User: My starting design is a 68-residue minibinder against hydrogenase maturation factor HypA from Nitrosomonadales.

Target: MTIRKEQAMHEMSLAEGVLQLIDEAGKREGFQRVTGVWLEIGKLAAVETEALRFCFDAVTRGSIAEGARLEILALPGQGWCMECAETVPMNESLDACPRCGGYQLQVTGGTEMRVKELEVE

Starting binder: QNRKLLSKKARLQLESRYDGDTAYLIVNITEHLKYEEDGEIYYEEVRSRTIYVYERRNGQWYLVGVYQ

Co-folded model of the target and the binder:
Amino acid sequence: MTIRKEQAMHEMSLAEGVLQLIDEAGKREGFQRVTGVWLEIGKLAAVETEALRFCFDAVTRGSIAEGARLEILALPGQGWCMECAETVPMNESLDACPRCGGYQLQVTGGTEMRVKELEVE
Amino acid sequence: QNRKLLSKKARLQLESRYDGDTAYLIVNITEHLKYEEDGEIYYEEVRSRTIYVYERRNGQWYLVGVYQ
């Protein structure tokens, strides 16, 4: 129960942030309807994409982005391997280093979420 | 000119840059205009760019600059 509640609040807060950015952009750039939203989300960002889609649909009702197409694009993850002393790719937080097979990796990239593109009218 | 705008659609492509407590939001805008003049349909593409500059103060981001 607690985990699902916290996860839903996480994706809800992300969806609300996206809508806030959309509203601010609409005021600044003069558009009044959003028909498409492209998000880039890091593979290591701990975001449940289907939960985010649900939250986005809920958050955008009655807004200029109601009914907008939501596209989610994955960004690659990266980690510093303490054994190899170099940056290696990571696709999941529990991945082994592809060079040495060890697990002493520190995440250095792929935890972000950002709005990449909007289609507006 | 005696033209009538029939539609205006746009794509906004956003890029963020962070440098400590400063952030830049770069917005590249491509507008597609459809209009009519003397019974004929014409299309026009217009491109522009806006850069928003934010500063983080006390854990919050504030808009401090806009450049076009």

How does it sit?

Model: Its first strand pairs with a target strand: binder A10, L12 and L14 form backbone hydrogen bonds with target V120, L118 and K116, respectively. Both binder leucines meet hydrophobic side chains, and binder R11 makes salt bridges with target E117 and E119. Binder I29, T50 and Y52 meet a target helix around R28 and E29. All structures and effects here are computed predictions, and real binding may differ.

User: What does L12→V/Y52→F do to the binder?

Model: L12 nestles against target F31, L118 and V120, while Y52 touches target R28 and hydrogen-bonds to E29. The mutant is predicted to be very damaging. No reliable pose emerges; shorter reach at 12 or the missing hydroxyl could be responsible.

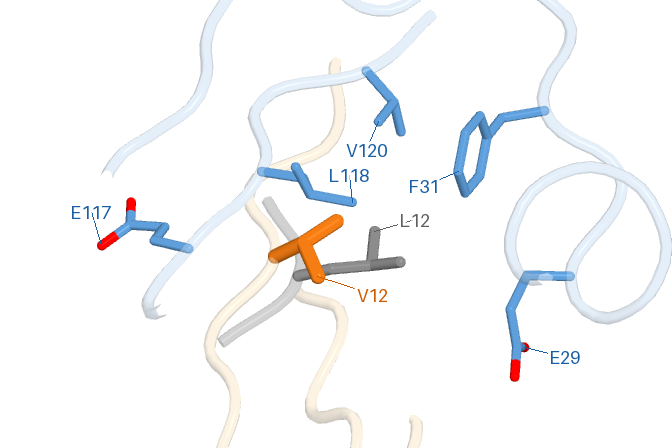
L12→V on the earlier pose, with the old side chain gray, the new one orange and target residues, including F31 and V120, blue. These views use one predicted model apiece and draw its polar contacts as dashes; a bond that most other predictions lack is treated as absent in the text.

User: And L14→F?

Model: L14 contacts target L21, V115 and L118. The replacement is predicted to be tolerated, without advantage, and is not kept. F14 retains those contacts and adds target K116 and E117, while binder K9 meets target E121. A ring apparently fits here.

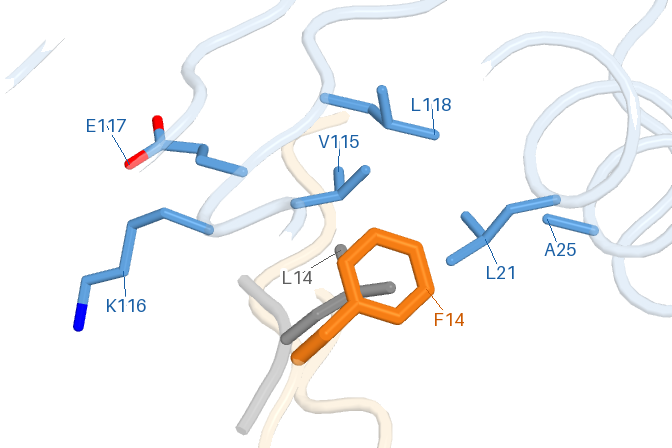
L14→F beside target L21, V115 and L118.

User: What about K9→H/Q13→L?

Model: K9 grazes target V120 and E121, and Q13 rests against target E117. Predicted affinity is lower, and the placement becomes uncertain. Leucine may be a poor neighbour for that charged carboxylate.

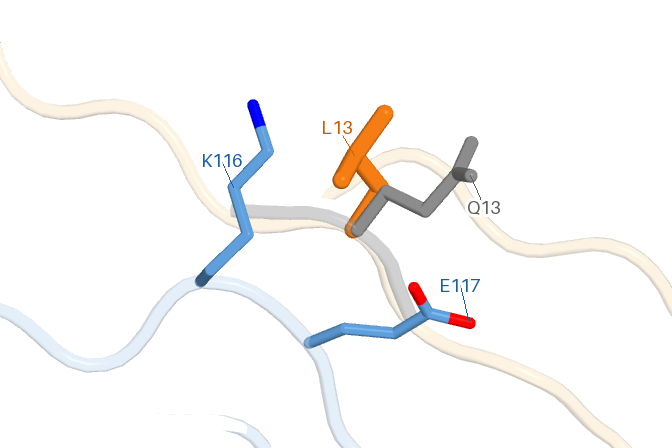
Q13→L near target K116 and E117.

User: How does R11→Q/L12→Y fare?

Model: R11 pairs with target E117 and E119, and L12 occupies the hydrophobic patch around target F31. Predicted affinity is far lower, with no dependable pose. Glutamine removes a complementary charge, and tyrosine may crowd the patch.

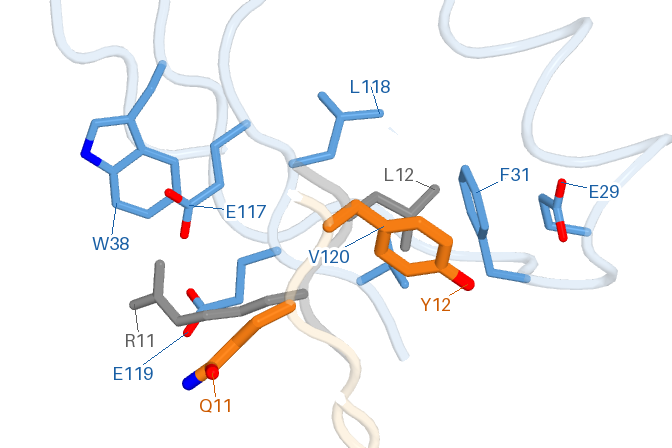
R11→Q/L12→Y on the earlier pose, with target F31, E117 and E119.

User: What happens with L12→I/L14→V?

Model: These leucines cover the target's hydrophobic surface, sharing L118. The pair is predicted to be severely damaging. The new contacts are unclear, but side chains that branch next to the backbone may fit differently despite remaining hydrophobic.

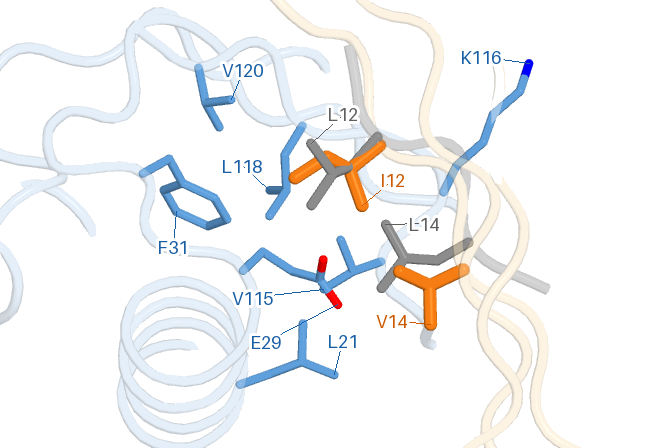
L12→I/L14→V among target L21, F31 and L118.

User: And L12→K/L14→W at those positions?

Model: L12 reaches target F31 and V120, and L14 reaches target L21 and V115. Predicted affinity drops steeply, and the binder has no convincing placement. Burying lysine's charge could be costly, though its effect cannot be separated from tryptophan's.

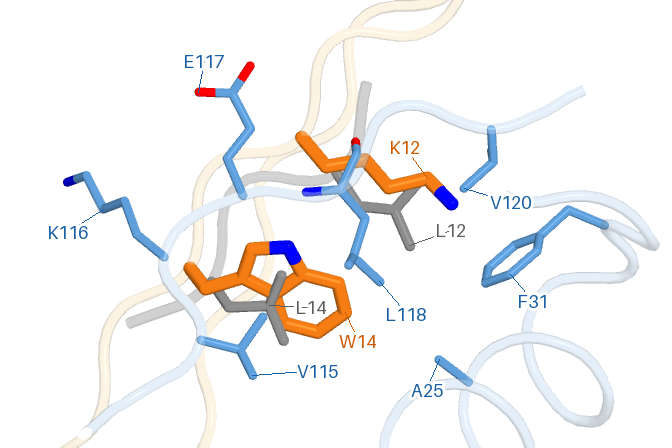
L12→K/L14→W on the earlier pose, with target F31, V115 and L118.

User: What of L12→I/Y52→L?

Model: L12 lies against target F31, and Y52 against target R28 and E29. This mutant is predicted to be highly damaging. Its geometry is unresolved, but losing tyrosine's ring and hydroxyl may loosen the helix contact while isoleucine disturbs the neighbouring patch.

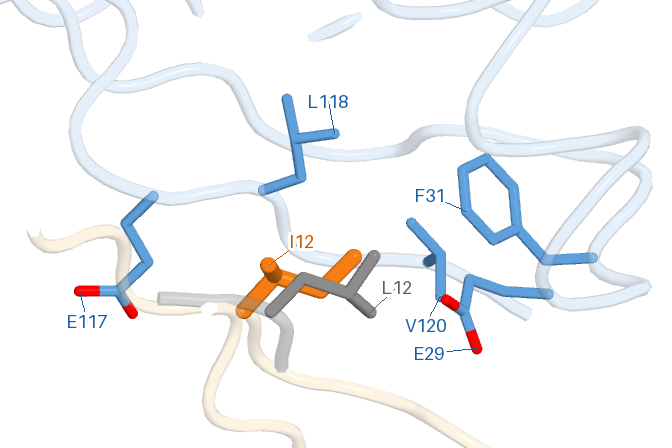
L12→I on the earlier pose, near target F31, L118 and V120.

User: How about Q13→L/T50→V?

Model: Q13 touches target E117, and T50 hydrogen-bonds to target E29. Predicted affinity comes out lower, without a trustworthy pose. Both replacements put nonpolar groups beside acids, a plausible mismatch.

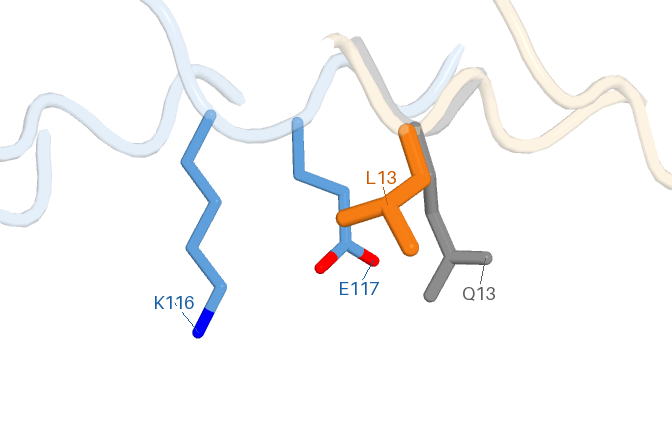
Q13→L alongside target K116 and E117.

User: What does A10→E/L12→A give?

Model: A10 bonds to the backbone of target V120, a residue L12 also touches. The result is much lower predicted affinity and an uncertain arrangement. Alanine at 12 probably leaves the hydrophobic patch poorly covered, and the new charge may contribute.

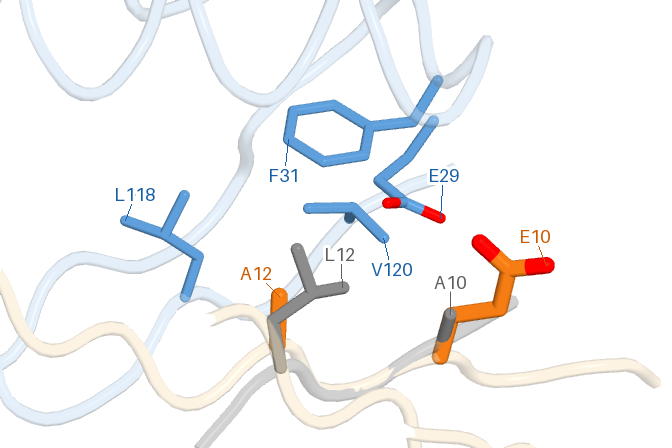
A10→E/L12→A near target F31 and V120.

User: And R11→F/L14→H?

Model: R11 engages target E117 and E119, while L14 meets target L21, V115 and L118. Together the replacements are predicted to be very damaging. No clear pose forms; lost salt bridges or a more polar ring at 14 could explain it.

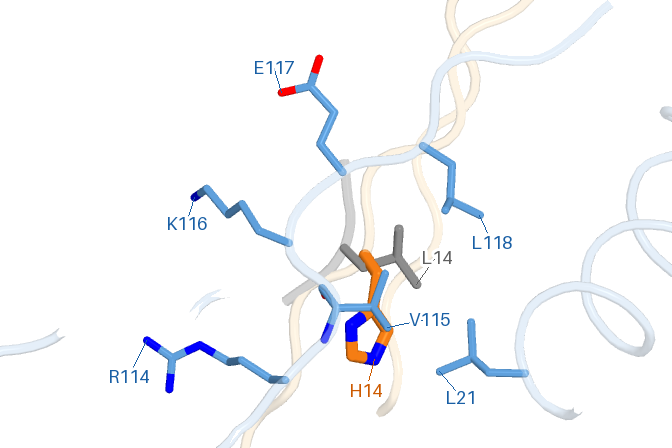
L14→H on the earlier pose, beside target L21, V115 and L118.

User: What about Q13→S alone?

Model: Q13 leans on target E117. Predicted affinity is lower with serine, and the placement is doubtful. Since serine is also polar, length seems to matter here as well.

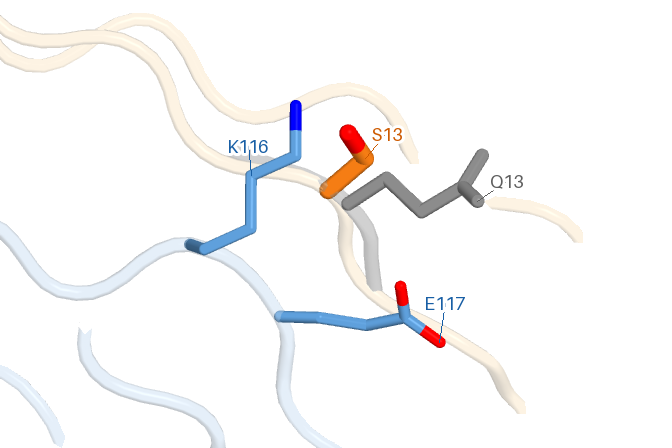
Q13→S with target K116 and E117.

User: How does S7→E/S16→E compare?

Model: Neither serine consistently touches the target. The mutant is predicted to be advantageous and becomes the best design so far. E7 still has no steady contact, and E16 only brushes target R114. Charge attraction may help, but the contacts do not really explain the gain.

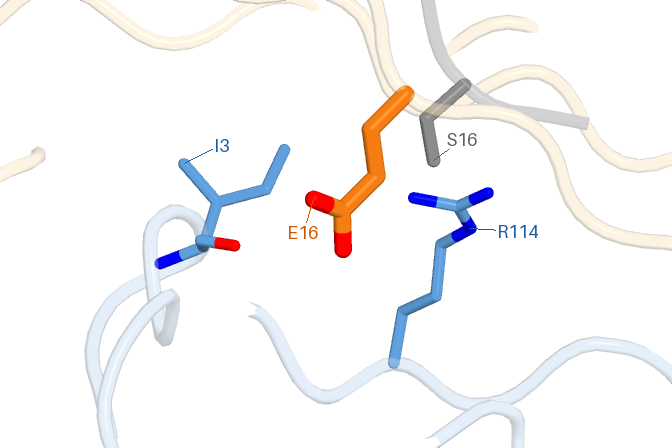
S16→E with target I3 and R114.

User: With those carried forward, what does Q13→W/Y18→Q do?

Model: Q13 still touches target E117, while Y18 has no lasting target contact. Predicted affinity is far lower, and the pose is unreliable. Tryptophan may suit the acidic neighbour poorly, or Y18 may support the binder's own fold.

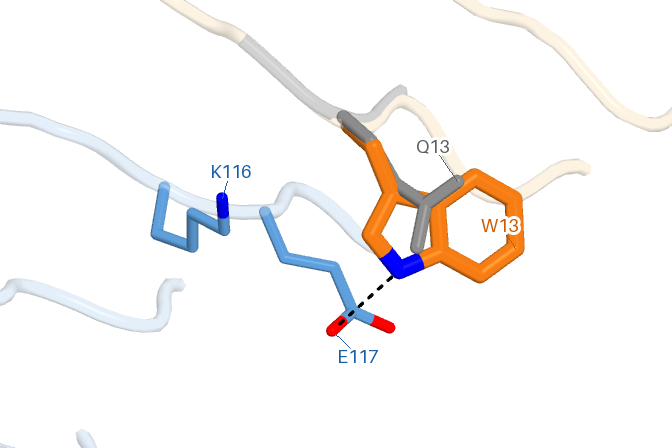
Q13→W beside target K116 and E117.

User: And A10→H/Y18→S?

Model: A10 pairs with target V120 through the backbone, and Y18 has no regular target partner. The combination is predicted to be severely damaging, leaving the placement unsettled. Losing Y18 again suggests a structural role, although histidine could also be responsible.

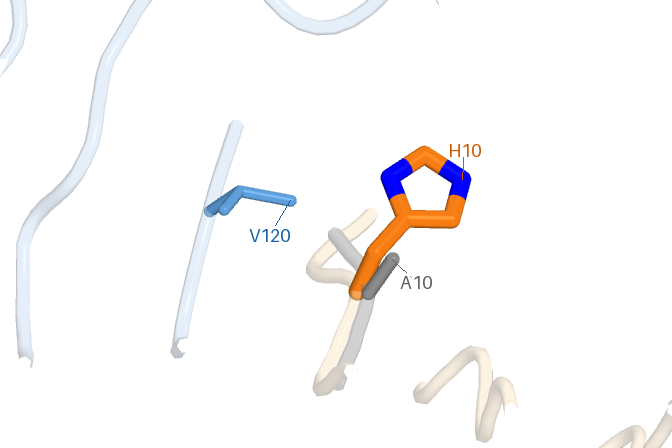
A10→H next to target V120.

User: What does L14→W do by itself?

Model: In the best design so far, L14 touches target L21 and V115 and bonds to the K116 backbone. Predicted affinity is much lower. W14 keeps that bond and meets target V115 and L118, but the binder shifts. R11 gains packing against target W38 and E119, L12 trades target L118 packing for E29, and T50 loses its hydrogen bond to target E29. Accommodating the large ring may force a rearrangement that is costly in this design.

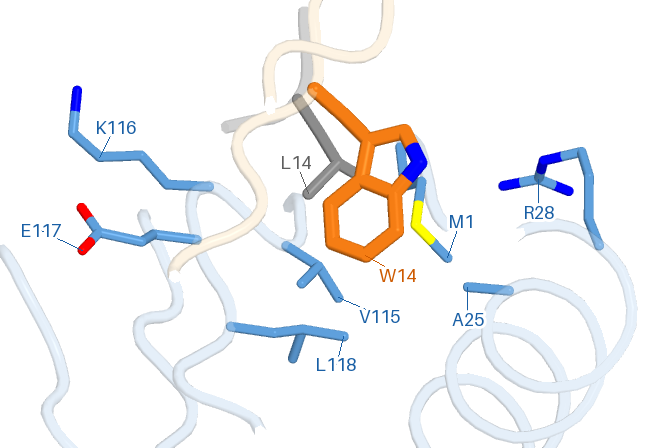
L14→W among target A25, V115 and L118.

User: What happens with L12→E/W61→S?

Model: L12 sits among target F31, L118 and V120, while W61, on the binder's fourth strand, makes no consistent target contact. The mutant is predicted to be highly damaging, and its position on the target is unclear. A carboxylate probably suits the hydrophobic patch poorly, and losing tryptophan may also weaken the binder's fold.

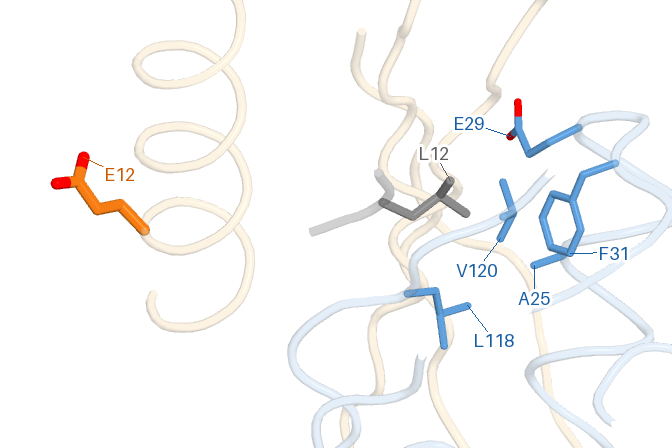
L12→E on the earlier pose, facing target F31, L118 and V120.

User: What about Q13→K/L25→E?

Model: Q13 lies against target E117, and L25, on the binder's second strand, has no persistent target contact. Predicted affinity is higher, making this the best design so far. K13 retains the E117 contact, and binder E25 forms a salt bridge with target R28. The pose moves: R11 gains packing against target W38 and E119, and L12 exchanges target L118 packing for E29. Binder L14 leaves target L21, and binder I29 leaves target E29. Better charge matching is a likely reason, though neither replacement is isolated.

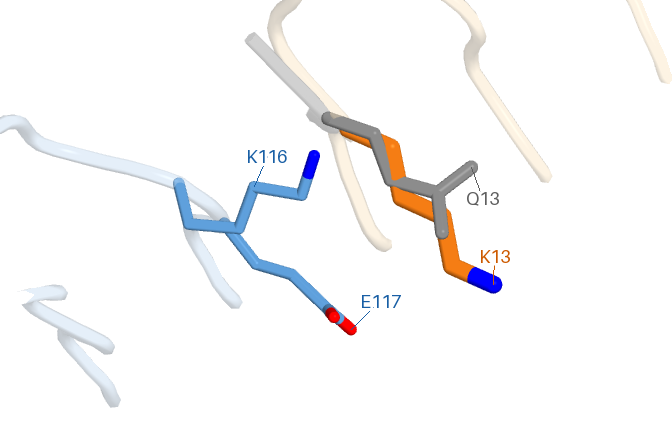
Q13→K beside target K116 and E117.

User: With that pair kept, what does L14→W do?

Model: L14 now rests only against target V115, while still bonding to the K116 backbone. Here the replacement is predicted to be advantageous, and it is kept. W14 reaches target A25 and L118, preserves the strand pairing and adds another hydrogen bond to K116. Binder Y52 also gains a hydrogen bond to target R28. The shift that comes with Q13→K/L25→E resembles the one tryptophan causes without them, so that pair may support a pose with room for the ring.

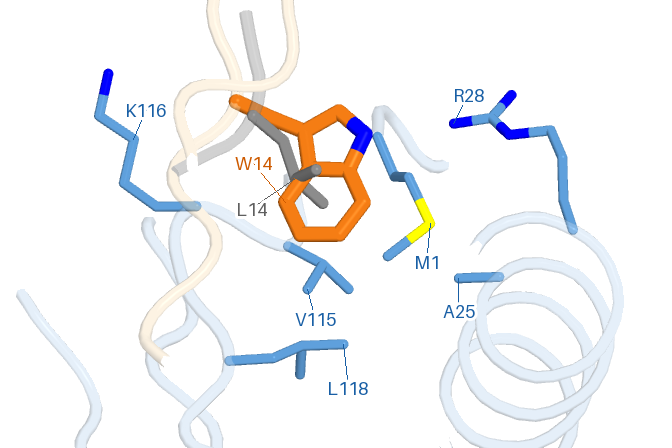
L14→W with target A25, K116 and L118.

User: Which design is best overall?

Model: The one carrying S7→E/Q13→K/L14→W/S16→E/L25→E. Its predicted affinity is far higher than the starting design's, and its interface is modelled with confidence.

Final binder: QNRKLLEKKARLKWEERYDGDTAYEIVNITEHLKYEEDGEIYYEEVRSRTIYVYERRNGQWYLVGVYQ

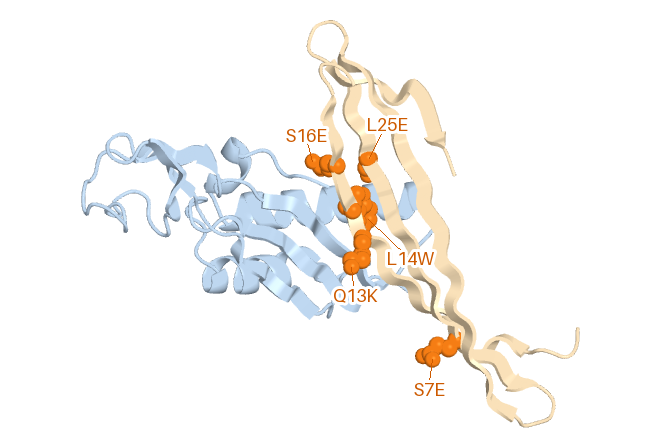
The whole final complex, with the target pale blue, the binder pale orange and the side chains that differ from the start as orange spheres.

User: What does this target want from a binder?

Model: The predictions favor a strand whose positions 10, 12 and 14 pair with the backbone of target V120, L118 and K116. Leucine at 12, against target F31 and V120, looks worth keeping: every mutant replacing it is predicted to be very damaging, though each carries a second replacement. Position 14 suits a sizeable hydrophobic side chain, leucine or phenylalanine in the starting pose, with tryptophan favored only once binder K13 and E25 are present.

Around these, the predictions favor matching charges: long, basic side chains at binder 11 and 13 near target E117 and E119, and an acid at binder 25 for target R28. Binder Y52 offers both a ring and a hydroxyl to target R28 and E29. The predictions argue against short or nonpolar residues at 13 and charges in the hydrophobic patch and, less certainly, against giving up binder R11, Y18 or Y52.